Q: The target is a methyltransferase type 11 domain-containing protein from a Deltaproteobacteria bacterium: MNFGLLHLSSPKTALAEAYRIIRPGGWYGFTIWAPPDKSPGNRIVEEAVKKHANFNVQLPQGPDYFAFGNPEECRTALGKVGFNNKSLVFRSVTVEWKIPTVSFLFESERDAGVRTAAILAAQKPEVNIAIKNQIQRSVYAYAKDDGFVIPFTAHIVAAQAL

The starting nanobody, numbered sequentially, is: QVQLVESGGGLVQAGGSLRLSCAVSGRIFSTYIVGWFRQAPGKEREFVAGISWSGDATYVADSAKGRFTISRDNAKNSVYLQMDSLKPEDTALYYCAAGDVGLLLLFVVEPFVDYWGQGTQVTVSS

Modelled complex:
Amino acid sequence: MNFGLLHLSSPKTALAEAYRIIRPGGWYGFTIWAPPDKSPGNRIVEEAVKKHANFNVQLPQGPDYFAFGNPEECRTALGKVGFNNKSLVFRSVTVEWKIPTVSFLFESERDAGVRTAAILAAQKPEVNIAIKNQIQRSVYAYAKDDGFVIPFTAHIVAAQAL
Amino acid sequence: QVQLVESGGGLVQAGGSLRLSCAVSGRIFSTYIVGWFRQAPGKEREFVAGISWSGDATYVADSAKGRFTISRDNAKNSVYLQMDSLKPEDTALYYCAAGDVGLLLLFVVEPFVDYWGQGTQVTVSS
Repeated sequence: MNFGLLHLSSPKTALAEAYRIIRPGGWYGFTIWAPPDKSPGNRIVEEAVKKHANFNVQLPQGPDYFAFGNPEECRTALGKVGFNNKSLVFRSVTVEWKIPTVSFLFESERDAGVRTAAILAAQKPEVNIAIKNQIQRSVYAYAKDDGFVIPFTAHIVAAQAL
Repeated sequence: QVQLVESGGGLVQAGGSLRLSCAVSGRIFSTYIVGWFRQAPGKEREFVAGISWSGDATYVADSAKGRFTISRDNAKNSVYLQMDSLKPEDTALYYCAAGDVGLLLLFVVEPFVDYWGQGTQVTVSS
């Protein structure tokens, strides 16, 4: 599964750079996850991490400017940089991800997640095992056919440059 | 190079069902999504549902969730939209569409779609 993330260093700078490079009339877009209460796949991971992990670790700072759960925040941020506010597209899509094994979700977050991977790398082995076990138990609820189907909800944001 | 041909549209009463087909010709890479947009009279074209060509994911808009099911038949290079519990507001011209998911889920936004079919009309009477 692939989705767009803004650069971790400065979301405002990342948007401004995108606007400068894109030709007038060109389109820019990105994808973010919906909150865990609307995205079962993300909720499974967040609940397991929240229950077991020690958060006394050094973590990358998240973008404090882009809490992109709603169109108004997206419109404001993109408009300030120069994108056409009236062109804003904000869409929500449920992705039904078909995975072959009960462990696949944990492995994907460990190997390819950004914040989650950092948290897991900082935990003692027994904590990682507890997180893995809880995720796998939760994934069993999504069994379908010969695998599992886990729903994720994404927000897709796009706008046209002036 | 890629061609998408829709079929299966028609007139149906509210509560009824239809199955739309999209025949795909040409080379489709595994990173592509093939799916459906619709355009009701006086409205913008909107994403309905799609399926990755690799077969590992389906993508469903909120308006279609629970009522529409997307599937594919690899042997026939076809994608199907099964539409159940149809309502008059589902009346629209339905387009098969294809785009490369490698640039995120932007396929669901019309400017990022690579290929369009000609459309098939679905009319749901009350």

A: Every structure and outcome here is a computed prediction, with nothing measured in a lab.

Q: I'm tempted to drop histidine in place of Tyr59 with asparagine in place of Leu106. Would I miss a better binder?

A: No, predicted binding declines sharply, with no reliable placement. Tyr59 lay against the target's Val93 and Val95, and Leu106 against its Gly29 and Phe30. Polar replacements probably suit these greasy patches poorly.

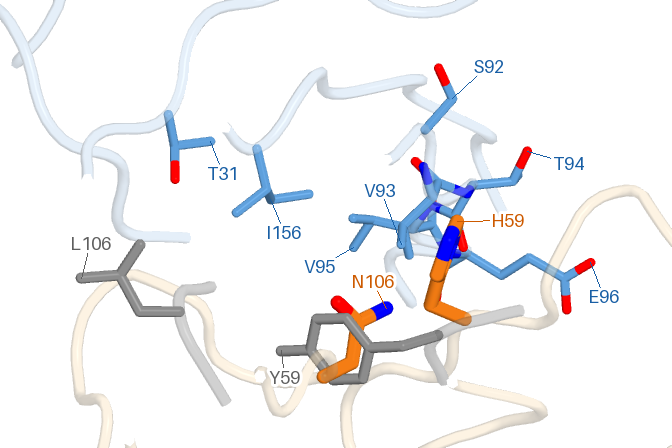
Asn106 and His59 on the earlier pose near target Thr31, Val93 and Val95, with old side chains gray, new ones orange and the target blue. Only one of the repeated predictions is pictured each time, with dashes for its possible hydrogen bonds; the text goes by what most predictions agree on, which may be fewer bonds.

Q: Would histidine in place of Ala57, valine in place of Leu106 and aspartate in place of Val109 mature affinity?

A: No, predicted affinity erodes badly, and docking is uncertain. Val109 met the target's Val89 and Ala158, where a charge may be costly, while valine shortens the reach of position 106.

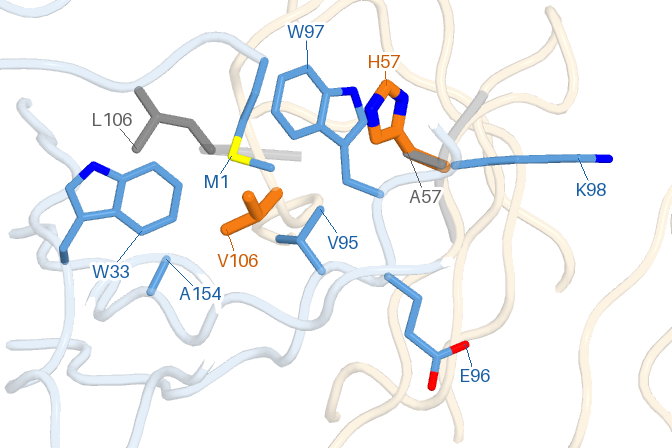
Val106 and His57 on the earlier pose, with target Val95, Trp97 and Ala154.

Q: Good or bad for binding: threonine in place of Gly102 with leucine in place of Phe112?

A: Bad, in the prediction. Thr102 only grazes the target's Leu5. The binder moves, and both Pro111 and position 112 leave the target's Trp27, apparently without compensation.

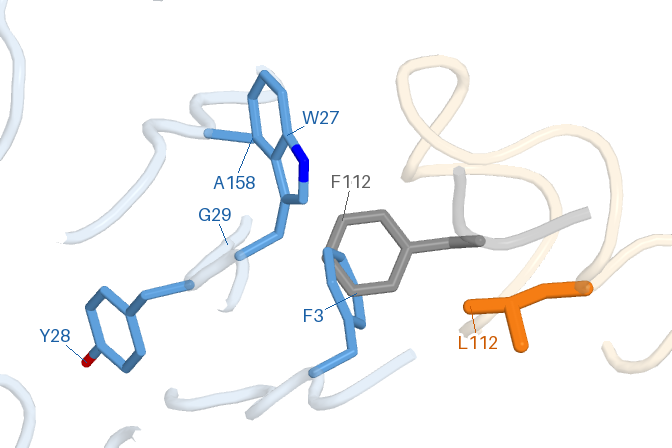
Leucine in place of Phe112, with target Phe3 and Trp27.

Q: What is your verdict on serine in place of Asp56, proline in place of Leu106 and alanine in place of Val109?

A: A large predicted hindrance, leaving no dependable pose. Asp56 bonded to the target's Lys98 through the backbone, which serine could also do. Trimming the hydrophobic CDR3 side chains and constraining that loop with proline seem likelier causes.

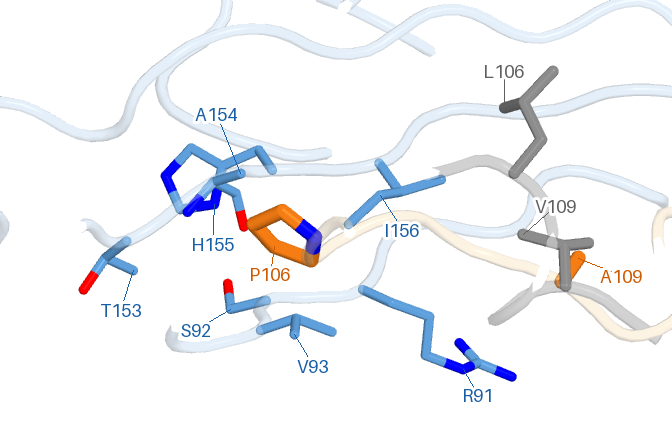
Pro106 and Ala109 on the earlier pose, with target Arg91, Val93 and Ile156.

Q: Will the variant with asparagine in place of Thr58, tyrosine in place of Leu104 and methionine in place of Leu106 bind worse?

A: No, it is predicted to bind better and becomes the template. Asn58 keeps the backbone pairing with the target's Glu96 and adds a hydrogen bond to its Lys98. Position 104 trades contact with target residues 2 to 4 for a backbone hydrogen bond to Thr31. Flexible Met106 retains the target's Gly29 and Phe30 and also reaches Ile156. Any of these changes could contribute.

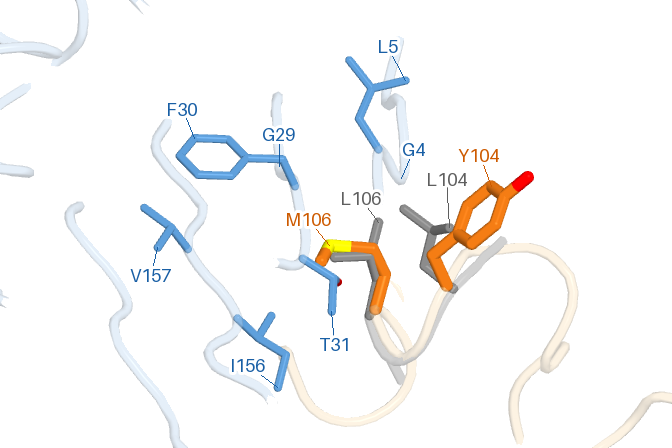
Met106 and Tyr104, with target Gly29, Phe30, Thr31 and Ile156.

Q: Do glutamine in place of Asn58, methionine in place of Leu105 and leucine in place of Pro111 weaken or strengthen the grip?

A: They greatly weaken the predicted grip, and placement becomes unreliable. Leu105 sat among the target's Thr31, Val95 and Ile156, and Pro111 against its Trp27. The replacements are chemically similar, so shape may matter.

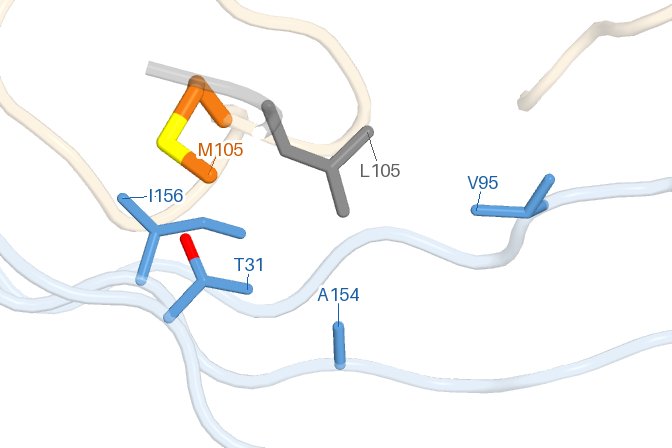
Methionine in place of Leu105 on the earlier pose, with target Thr31, Val95 and Ile156.

Q: Would dropping histidine in place of Ala57 with methionine in place of Tyr59 mean missing a better binder?

A: No, predicted binding declines. His57 gains contact with the target's Val95 and Trp97, but Met59 merely brushes the strand that tyrosine covered, and Asn58 loses its bond to the target's Lys98. Those losses seem to outweigh the gains.

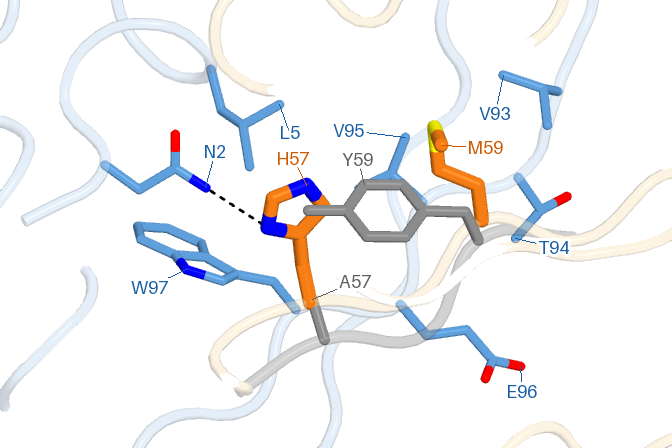
His57 and Met59, with target Val93, Val95 and Trp97.

Q: Is affinity matured by threonine in place of Ile28, threonine in place of Asn58 and leucine in place of Tyr104?

A: No, predicted affinity erodes steeply. Position 28 stays outside the interface. Leu104 settles among the target's Thr31, Val93, Val95 and Ile156, but the binder repositions, losing bonds to the target's Thr31, Thr94 and Lys98. Extra hydrophobic contact apparently cannot replace them.

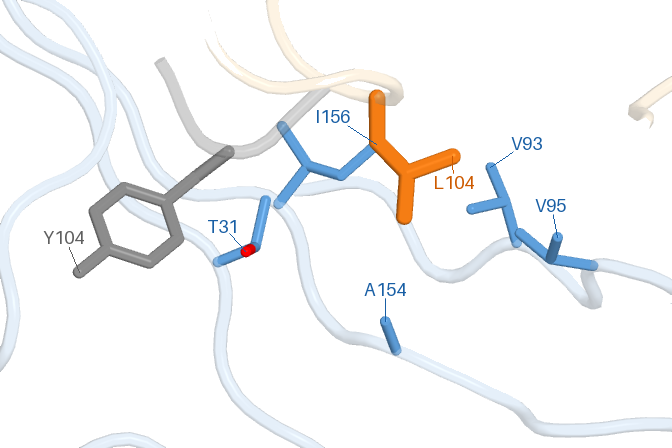
Leucine in place of Tyr104, with the old binder on the new pose, near target Thr31, Val93 and Ile156.

Q: Good or bad: glycine in place of Asn58, valine in place of Tyr104 and tyrosine in place of Leu105?

A: Very bad in the prediction, with no settled pose. Glycine may loosen the pairing with the target's Glu96, valine may unseat the loop from its Thr31, and tyrosine could crowd Leu105's niche.

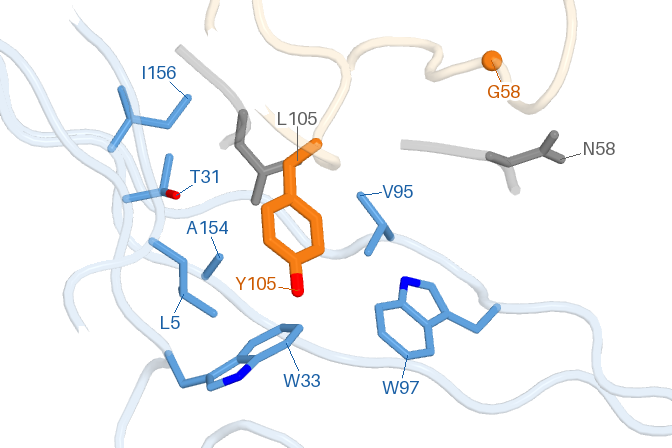
Tyr105 and Gly58, with target Thr31, Val95 and Trp97.

Q: Help, hindrance or neither: alanine in place of Gly99 with leucine in place of Tyr104?

A: A major predicted hindrance, without a trustworthy pose. Gly99 had no lasting target contact, but may let CDR3 bend. Tyrosine may help position the backbone for bonding to the target's Thr31.

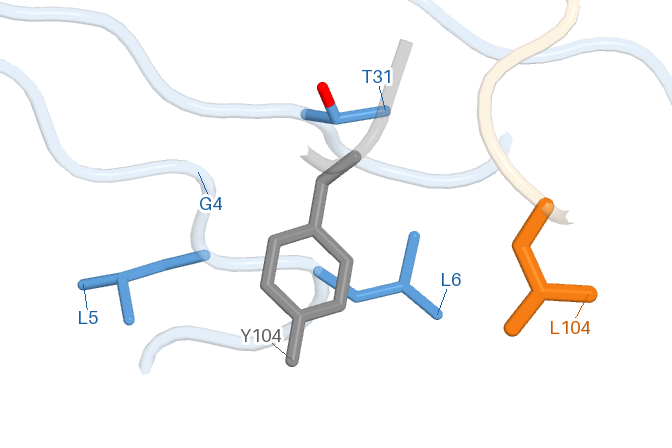
Leucine in place of Tyr104 on the earlier pose, with target Gly4, Leu5 and Thr31.

Q: Is binding worse with serine in place of Asp56, threonine in place of Asn58 and glycine in place of Leu103?

A: Yes, far worse as modelled, and docking is unclear. Asp56 and Asn58 both bonded to the target's Lys98, so losing the charge and amide may matter. Leu103 hardly reached the target, though glycine could slacken the loop.

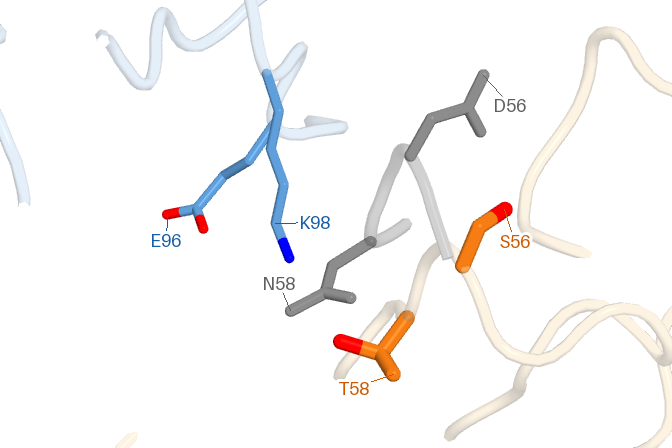
Thr58 and Ser56, with target Glu96 and Lys98.

Q: Do isoleucine in place of Ala57, leucine in place of Tyr104 and phenylalanine in place of Val109 weaken or strengthen the grip?

A: They weaken the predicted grip greatly. Ile57 reaches the target's Trp97, and Phe109 adds its Trp27 and Ala158. However, the hydrogen bonds from position 104 to the target's Thr31 and from Asn58 to its Lys98 disappear. Added bulk seems a poor substitute.

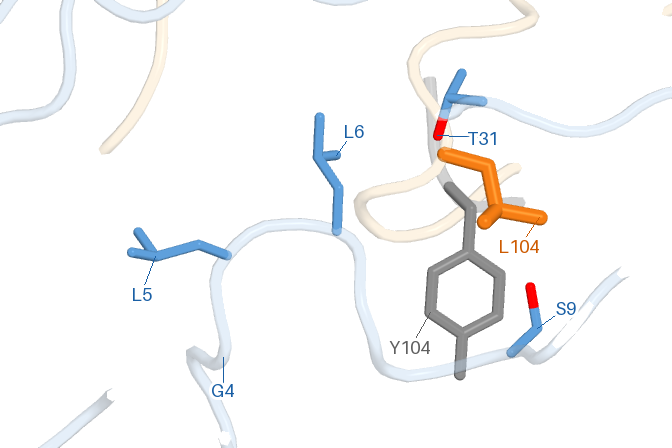
Leucine in place of Tyr104, with target Gly4, Leu5 and Thr31.

Q: If I drop asparagine in place of Leu103 with methionine in place of Phe112, do I miss a better binder?

A: Yes, keep it; predicted binding improves, making this the template. Neither new residue holds the target, and Phe112's contacts with the target's Asn2 and Trp27 go, as does Tyr59's with its Val93. However, framework Asp62 now pairs backbones with the target's Ser92, and Met106 meets its Phe3. The benefit looks indirect.

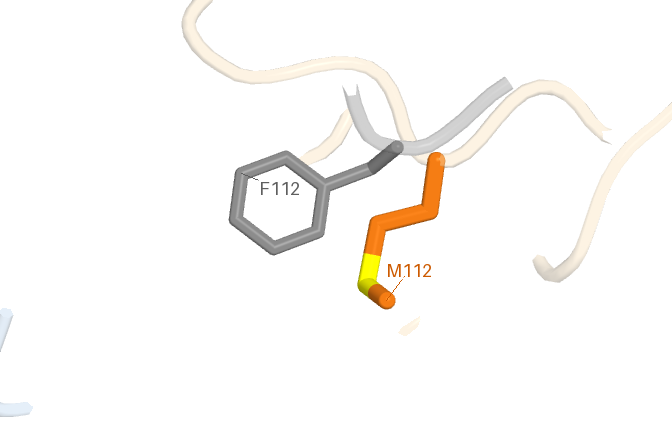
Methionine in place of Phe112, with the old binder on the new pose and no target residue close enough to draw.

Q: Would serine in place of Tyr59, phenylalanine in place of Leu105 and leucine in place of Glu110 count as affinity-maturing?

A: No, predicted affinity collapses, with no credible placement. Serine probably cannot cover the target's Val95, and phenylalanine may be too large between its Val95 and Ile156. Glu110 only skimmed the target's Met1.

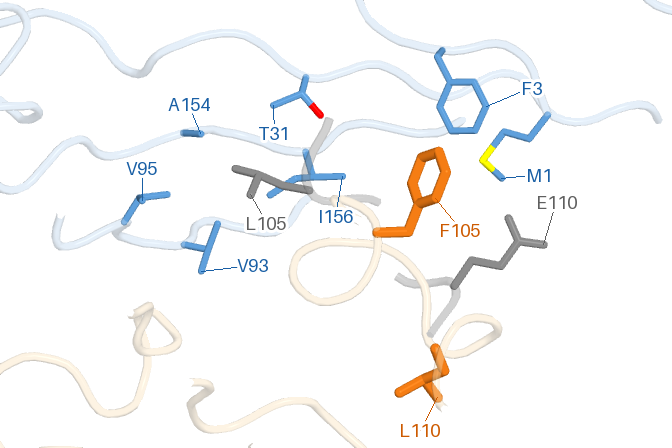
Phe105 and Leu110 on the earlier pose, with target Met1, Val95 and Ile156.

Q: Good or bad: histidine in place of Asp56, serine in place of Asn58 and histidine in place of Val108?

A: Very bad, as computed, and the pose is uncertain. Both CDR2 partners of the target's Lys98 change, and a larger, polar ring may not fit where Val108 nestled against the target's Arg91, Val93 and Ile156.

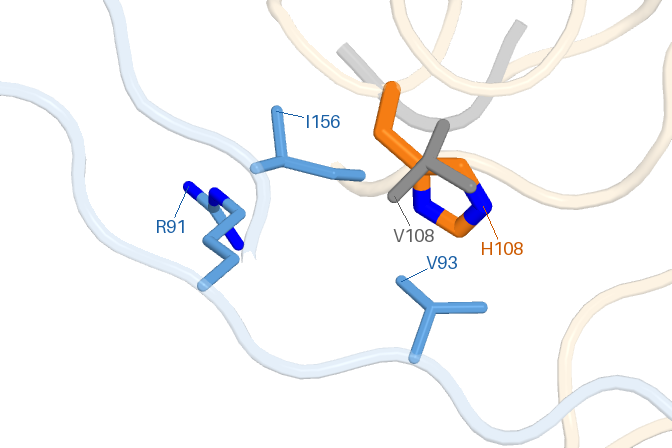
Histidine in place of Val108, with target Arg91, Val93 and Ile156.

Q: What is your verdict on threonine in place of Asn58, leucine in place of Tyr104 and leucine in place of Met106?

A: A severe predicted hindrance. Thr58 still bonds to the target's Glu96, but the binder shifts. Both leucines disengage, and Val108 leaves the target's Arg91 and Val93, suggesting that the CDR3 contacts depend on one another.

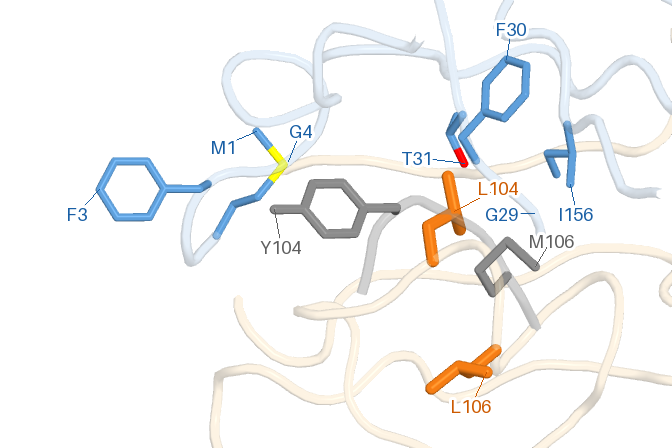
Leu106 and Leu104, with target Phe3, Gly4, Thr31 and Ile156.

Q: Is binding worse with just leucine in place of Tyr104 and leucine in place of Met106?

A: Yes, predicted binding is far worse even with Asn58 retained. Leu104 loses hold, Leu106 slides from the target's Phe3 and Ile156 toward its Phe30, and bonds to its Ser92 and Lys98 break. Tyr104 and Met106 appear to steady the whole pose, though their shares remain unresolved.

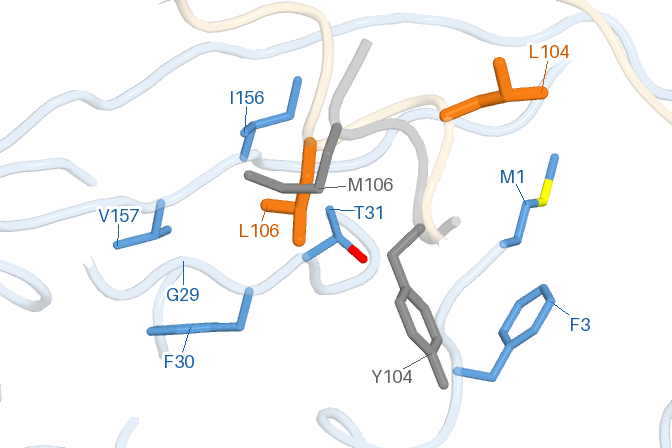
Leu106 and Leu104, with target Phe3, Phe30, Thr31 and Ile156.

Q: Do leucine in place of Tyr59 and aspartate in place of Val108 weaken or strengthen the grip?

A: They sharply weaken the predicted grip, leaving no convincing pose. Leucine removes the ring from the target's Val95. Aspartate could pair with its Arg91, but burying charge beside its Val93 and Ile156 probably costs more.

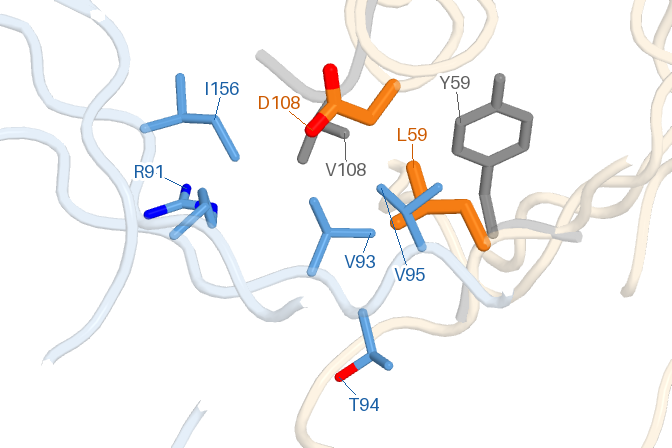
Asp108 and Leu59 on the earlier pose, with target Arg91, Val93, Val95 and Ile156.

Q: Which design comes out best?

A: The template carrying Asn58, Asn103, Tyr104, Met106 and Met112, with a confidently modelled interface and far better predicted binding than the start: QVQLVESGGGLVQAGGSLRLSCAVSGRIFSTYIVGWFRQAPGKEREFVAGISWSGDANYVADSAKGRFTISRDNAKNSVYLQMDSLKPEDTALYYCAAGDVGNYLMFVVEPMVDYWGQGTQVTVSS

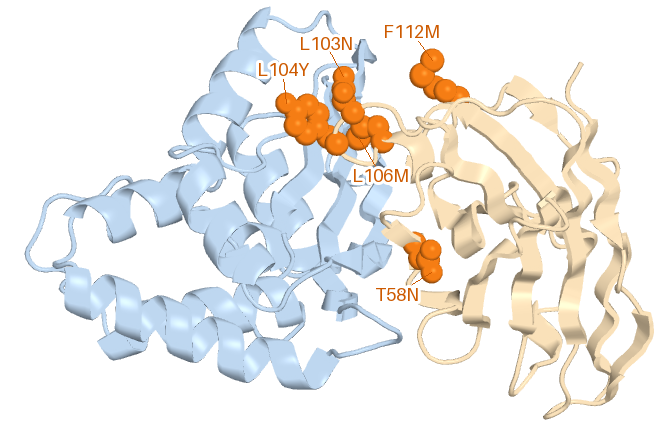
The final complex, with the target pale blue, the binder pale orange and changed side chains as orange spheres.

Q: What does this target want from a binder?

A: The predictions favor backbone pairing of binder positions 56, 58, 60 and 62 with the target's Lys98, Glu96, Thr94 and Ser92. Asparagine suits position 58, also bonding to Lys98, and tyrosine suits 59, covering Val95.

In CDR3, they favor Tyr104 by the target's Gly4 and Thr31, with hydrophobic Leu105, Met106, Val108 and Val109 gathered around its Ile156. They disfavor polar or charged residues in that cluster, aromatic rings at 105, smaller residues at 59, and added bulk at the expense of hydrogen bonds. Because every round combines changes, these single-position preferences remain inferences.